# Mutating a minibinder against a cupin domain-containing protein

Our target is a cupin domain-containing protein from Pseudomonadota.

Here is the target sequence: MSATAPKLAEVFAVLNPDLSVSTVPVTPSIYTDLDTNFDHFKGRVLISEYAFATDWPTWERHPAGDEVVVLLAGRVEMVLRTAEGDASICLDQPGKYVVVPAGTWHTAKTSVPTRMLFVTPGEGTENRTEL

And here is the 94-residue minibinder we start from: NLFEKLLKELFKEFVEEVNKRLGTSTFIHSPAFLQAYLALRDILKAAMELGGFSAGSLSKEDIERILKANGIDEKNRLHNIAIDVVEEFFKRHQ

A model of the two together, with the target as the first chain:
Amino acid sequence: MSATAPKLAEVFAVLNPDLSVSTVPVTPSIYTDLDTNFDHFKGRVLISEYAFATDWPTWERHPAGDEVVVLLAGRVEMVLRTAEGDASICLDQPGKYVVVPAGTWHTAKTSVPTRMLFVTPGEGTENRTEL
Amino acid sequence: NLFEKLLKELFKEFVEEVNKRLGTSTFIHSPAFLQAYLALRDILKAAMELGGFSAGSLSKEDIERILKANGIDEKNRLHNIAIDVVEEFFKRHQ
């Protein structure tokens, strides 16, 4: 166990199927590490932090479960594609969050430096430039 | 404009190739694709400033340098995919 608490943006946490937690340093090999070290992410949940300042160029969805997205800084419009059409949810105060239901295509829009915390069941995640 | 159209096309081809090679077995989050998008934007901008894709085109070493400057070095699984996609894109558009 490290004597210092890591920053989430530098060390991700993975919740395993038995509810134990593994930590994963954020390095250039992070996607290889997540894939190869966690059985293709079967039954795992990633706890991560990302910073960005522009719209995401992709839509994503997580068929394995619901995702929680929490605003830490900045502001973001989360766009969820539902059966009734696109729903926009503005997160404009730190601590506001949205639950993205399993299988729901979503993206994020912003024009300011933004940091978000993600709690993501990553198994089977898909990414597309267009729906 | 032409630049935006080419960038959209290049990035779409990149995401398609990532999906083809890595499938759904590899969890990649959208902020990682944004990082790659910005790298591809810089590569395309550099190529067009050199007169397009055939005359004075970017070398593989130039492409690698721009990827690395955007945090996509050879340890990143997207690195070689980006190089392959860019090189085929330039060949097709010369």

Every structure and binding outcome that follows is a computational prediction, and none has been measured.

## Y37I

We begin in the binder's second helix, where Tyr37 rests against the target's Pro57, and change it to isoleucine. Predicted affinity falls sharply. Ile37 still reaches Pro57, but the binder shifts, and its Phe11 loses the target's Thr58 and Thr129. The broad aromatic ring may brace an orientation that a shorter, branched side chain cannot hold.

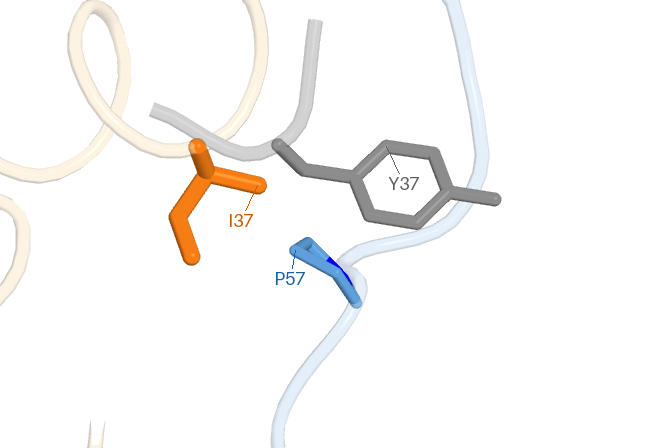
Y37I beside the target's Pro57, with the old side chain in gray, the new one in orange and the target in blue. Dashes in these pictures mark polar contacts in a single prediction; the description keeps to bonds found in a majority of the models.

## N19H

In the first helix, the binder's Asn19 hydrogen-bonds to the backbone of the target's Asn127. With histidine here, the design is predicted to bind worse. His19 keeps that bond and leans against Asn127, while the binder's Thr24 loses touch with the target's Gly124. Perhaps the bulkier ring disturbs the neighboring loop.

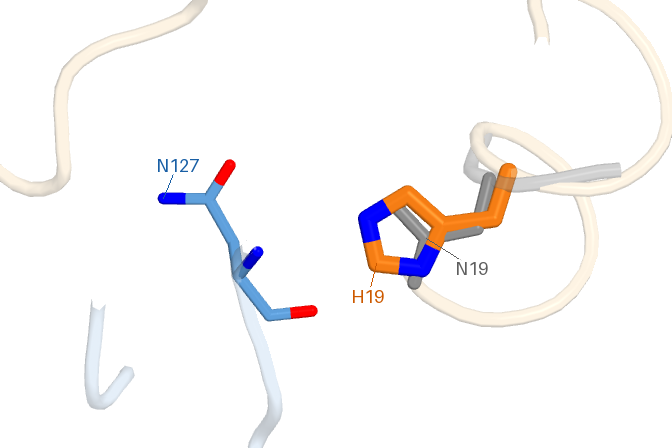
N19H next to the target's Asn127.

## F27T

The binder's Phe27 reaches from that loop in among the target's Phe41, Leu46, Thr120, Gly122 and Thr125. We make it threonine, and the modelled interface deteriorates badly. The binder can no longer be placed reliably, so we have no new contacts to inspect. Threonine is probably too small and polar to fill this largely hydrophobic pocket.

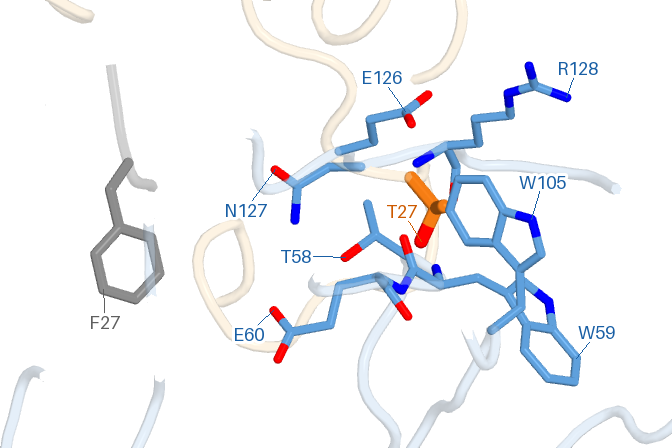
F27T laid onto the earlier design's pose, with target residues including Trp59, Glu60 and Asn127.

## T24M

This round puts methionine in place of the binder's Thr24, the loop residue touching the target's Gly124. The mutation is predicted to be deleterious. Met24 touches the same glycine, so the contacts leave the loss unexplained.

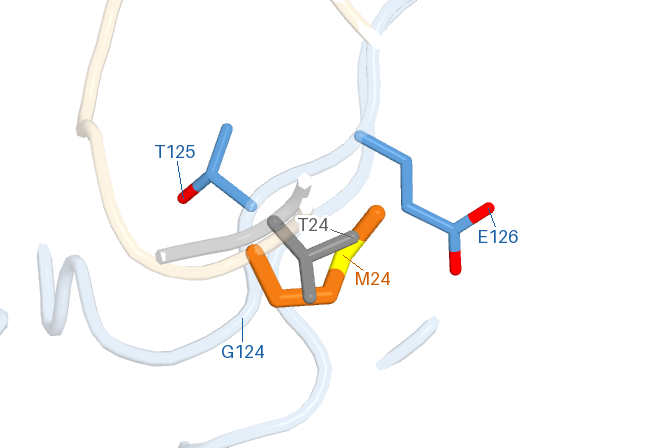
T24M with the target's Gly124, Thr125 and Glu126.

## R77I

In a later loop, the binder's Arg77 lies against the target's Thr32 and forms a salt bridge with its Asp35. We substitute isoleucine, and the design is predicted to bind far worse. Ile77 preserves the Thr32 contact but has no charge to offer Asp35, which suggests that the salt bridge is the valuable part.

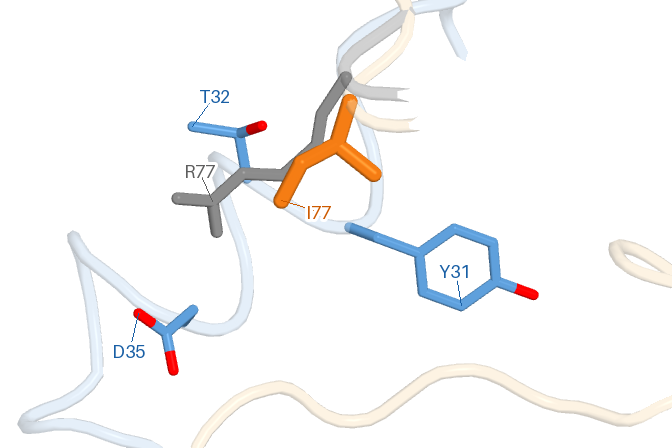
R77I near the target's Tyr31, Thr32 and Asp35.

## S30R

Now we try arginine at the binder's Ser30, at the start of the second helix. The serine touches the target's Trp56 and hydrogen-bonds to its Thr58 and Glu60. Predicted affinity falls.

Arg30 does form salt bridges with the target's Glu60 and Glu67. However, the serine's hydrogen bonds go, and the binder's neighboring His29 loses the target's Phe118 and Thr120. The long side chain seems to disrupt more than its complementary charge repays.

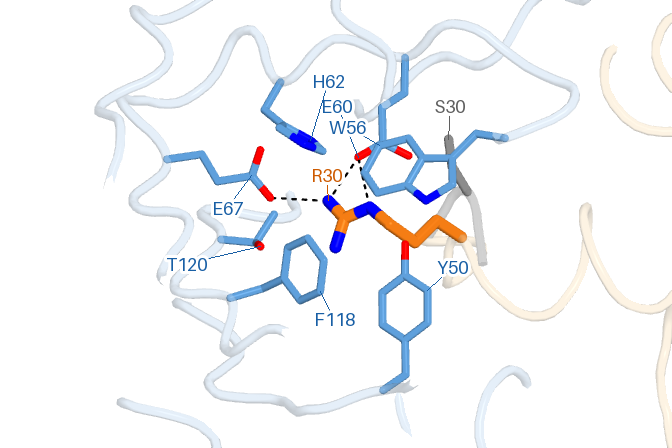
S30R among target residues including Trp56, Glu60, Glu67 and Phe118.

## S30D

What about aspartate at the binder's Ser30, in place of the hydroxyl that bonds to the target's Thr58 and Glu60? This is predicted to be neutral. Asp30 keeps a hydrogen bond to Thr58 and the backbone bond to Glu60, and also bonds to the target's Asn127. These may offset the repulsion from nearby Glu60. We keep serine.

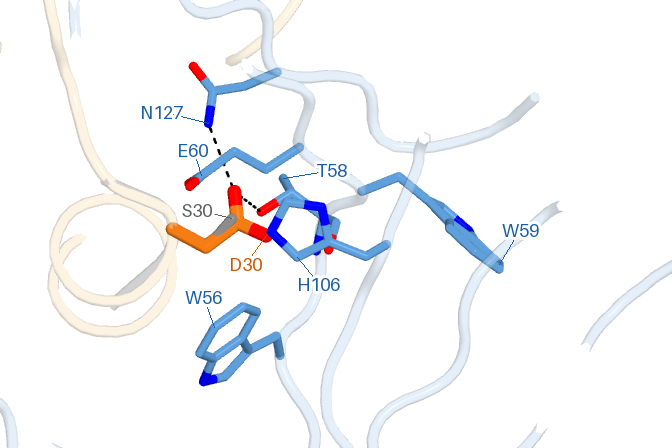
S30D with the target's Trp56, Thr58, Glu60 and Asn127.

## K45L

Farther along the second helix, the binder's Lys45 has no lasting contact with the target. Changing it to leucine leaves predicted affinity about where it was. Leu45 finds no steady partner either, which likely explains the result, despite added contacts elsewhere with the target's Thr32 and Asp35. Lysine stays.

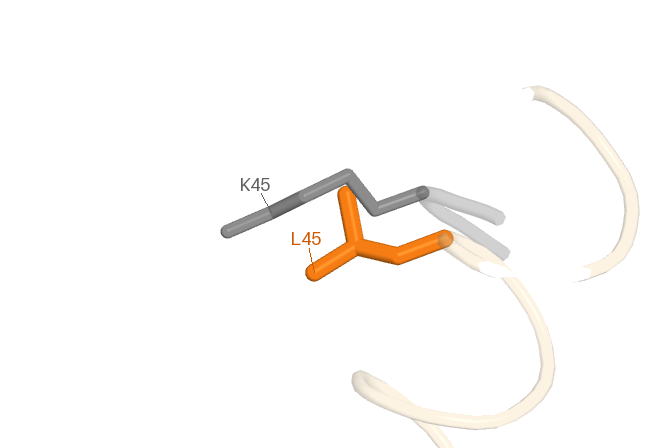
K45L, with no target residue close enough to draw.

## F33D

The binder's Phe33, also in the second helix, lies against the target's Thr58 and Asn127. Aspartate here is predicted to be strongly deleterious. Asp33 gains a hydrogen bond to Thr58 but loses Asn127, and the binder's Phe27 loses the target's Thr125. Although the partners are polar, this spot appears to prefer a nonpolar cover to a short, charged group.

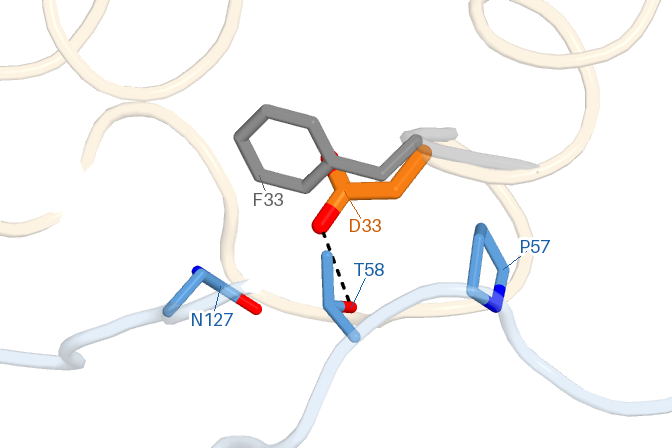
F33D beside the target's Pro57, Thr58 and Asn127.

## F27R

We return to the binder's Phe27, in its pocket by the target's Phe41 and Leu46, and try arginine. Predicted affinity drops steeply, and no trustworthy arrangement of the complex emerges. Taken with threonine, this suggests that length cannot replace the hydrophobic ring. Our working design is still the starting sequence.

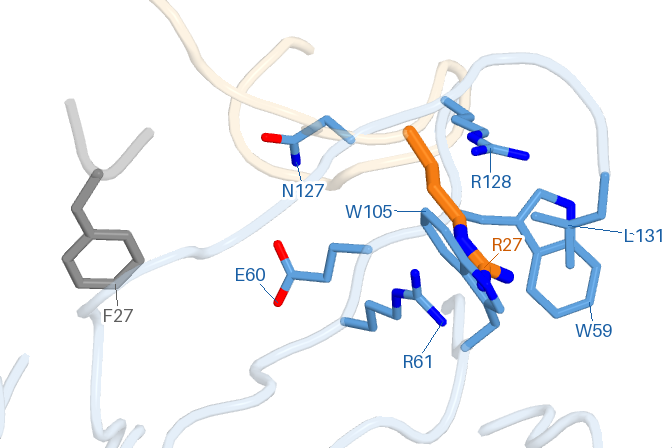
F27R laid onto the earlier design's pose, with target residues including Trp59, Glu60 and Arg61.

## P31I

Early in the second helix, the binder's Pro31 sits against the target's Tyr50 and Trp56. We replace it with isoleucine. The variant is predicted to bind better and becomes the working design.

Ile31 keeps both aromatic partners and also reaches the target's Phe52. Nearby, the binder's His29 gives up hydrogen bonds to the target's Glu60 and Thr120 and settles against the target's Tyr31 and Trp56. A larger hydrophobic side chain plausibly fills this aromatic patch more completely.

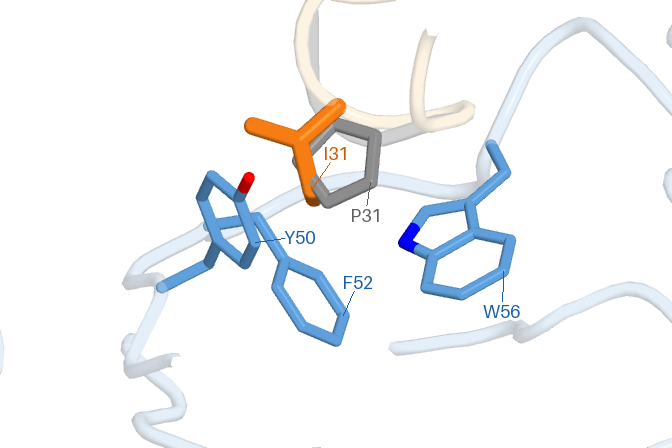
P31I with the target's Tyr50, Phe52 and Trp56.

## F33L

On this new background, we exchange the binder's Phe33, still against the target's Thr58 and Asn127, for leucine. The modelled interface holds about steady. Leu33 touches both residues, though the binder's Ser30 loses a hydrogen bond to Asn127. An aromatic ring seems dispensable if nonpolar bulk remains. Without a gain, we retain phenylalanine.

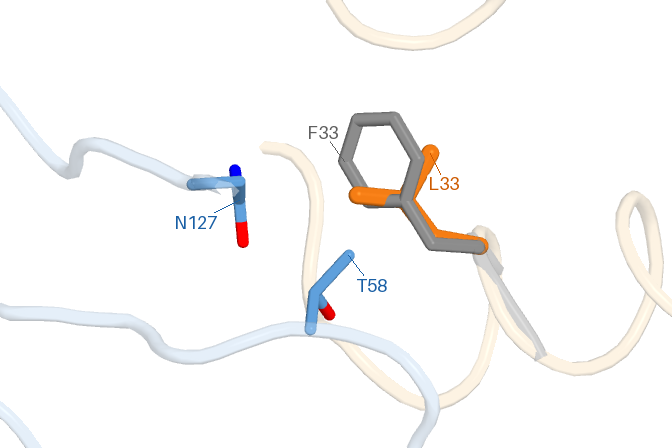
F33L beside the target's Thr58 and Asn127.

## F33Y

Next the binder's Phe33 becomes tyrosine, adding a hydroxyl to the ring that covers the target's Thr58 and Asn127. Predicted affinity is essentially unchanged. Tyr33 makes the same contacts, so the hydroxyl apparently adds little, and we leave it behind.

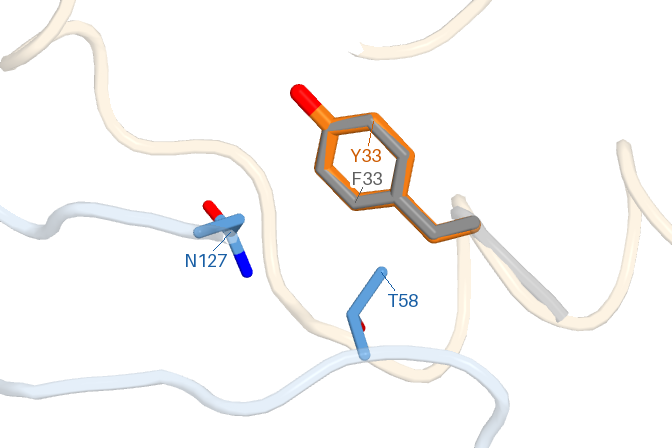
F33Y beside the target's Thr58 and Asn127.

## T26N

The binder's loop residue Thr26 only grazes the target's Asp35 and Thr125. Swapping it for asparagine is predicted to be neutral. Asn26 is just as peripheral, so presumably neither small polar side chain contributes much. The working design keeps threonine.

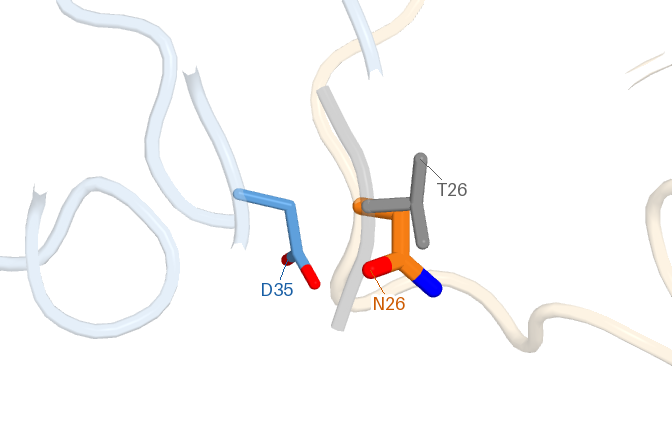
T26N near the target's Asp35.

## F33Q

This round offers the target's Thr58 and Asn127 a glutamine in place of the binder's Phe33. The modelled interface deteriorates severely. Gln33 still touches both residues, so the partners alone don't explain it. Since leucine and tyrosine are tolerated while aspartate and glutamine are costly, the likely requirement is a substantial nonpolar surface.

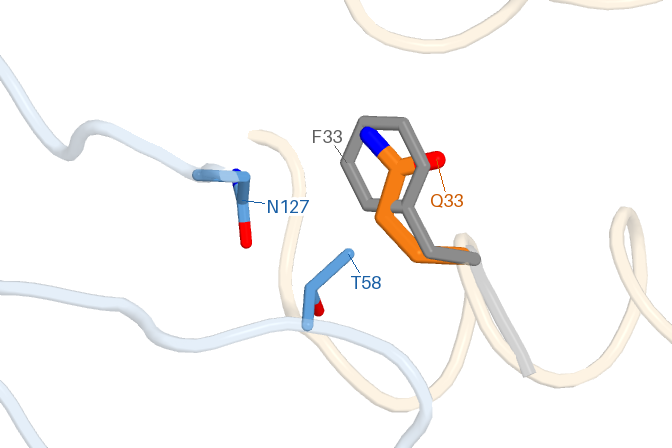
F33Q beside the target's Thr58 and Asn127.

## H29Q

The binder's His29, just before the second helix, now lies among the target's Tyr31, Tyr50, Trp56 and Phe118. We mutate it to glutamine. Predicted affinity rises, and H29Q joins P31I in the working design.

Gln29 hydrogen-bonds to the target's Tyr31, Ser48 and Tyr50 while staying snug against the tyrosines. The binder's Phe27 also gains the target's Leu34, while the binder's Ile31 loses Trp56. A flexible amide that both donates and accepts hydrogen bonds probably suits these hydroxyls better than a rigid ring does.

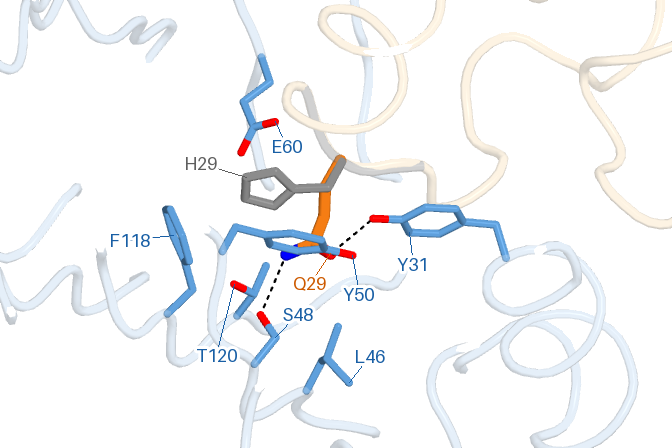
H29Q among target residues including Tyr31, Ser48, Tyr50 and Phe118.

## I31W

The binder's Ile31 now contacts the target's Tyr50 and Phe52, and we enlarge it to tryptophan. The design is predicted to bind about equally well. Trp31 keeps Tyr50 and loses Phe52, but touches and hydrogen-bonds to the target's Tyr31. That looks like an even trade, and isoleucine stays.

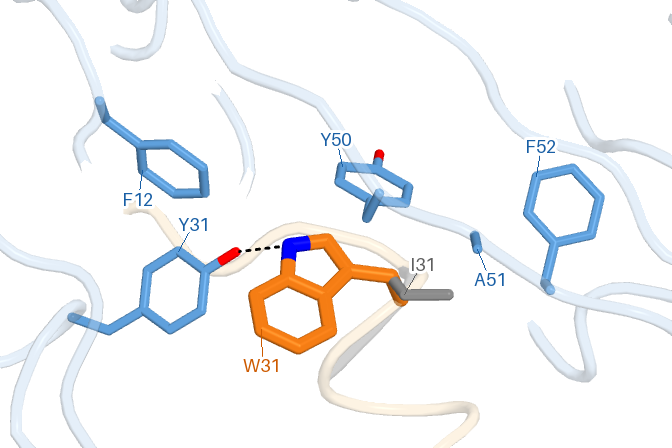
I31W with target residues including Tyr31, Tyr50 and Phe52.

## P31I and H29Q together

The best design carries P31I and H29Q. It has a confidently modelled interface and is predicted to bind far better than the start.

Here is its sequence: NLFEKLLKELFKEFVEEVNKRLGTSTFIQSIAFLQAYLALRDILKAAMELGGFSAGSLSKEDIERILKANGIDEKNRLHNIAIDVVEEFFKRHQ

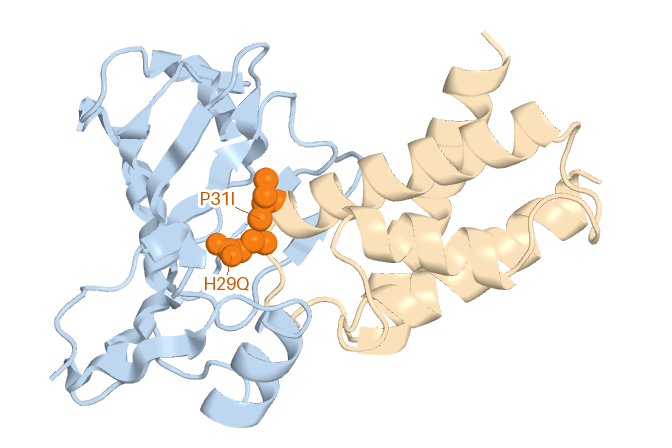
The whole final complex, with the target in pale blue, the binder in pale orange and the P31I and H29Q side chains as orange spheres.

So what does this target want? The predictions favor an interface centered on binder positions 27 to 37. They favor phenylalanine at 27, in the pocket by the target's Phe41 and Leu46, and glutamine at 29, bonding to the target's Tyr31, Ser48 and Tyr50, though we have seen that gain only alongside P31I. Position 30 suits a small hydrogen-bonding residue, and 31 a sizable hydrophobic one, isoleucine or tryptophan. Position 33 accepts phenylalanine, leucine or tyrosine, while 37 prefers tyrosine to isoleucine against the target's Pro57.

Outside that stretch, the predictions favor keeping the binder's Asn19 and Thr24, and especially its Arg77 opposite the target's Asp35. Binder positions 26 and 45 are indifferent to the changes tried. The predictions argue against threonine or arginine at 27, a long side chain at 30, and aspartate or glutamine at 33. In these models, a new salt bridge or hydrogen bond does not necessarily repay the fit it displaces.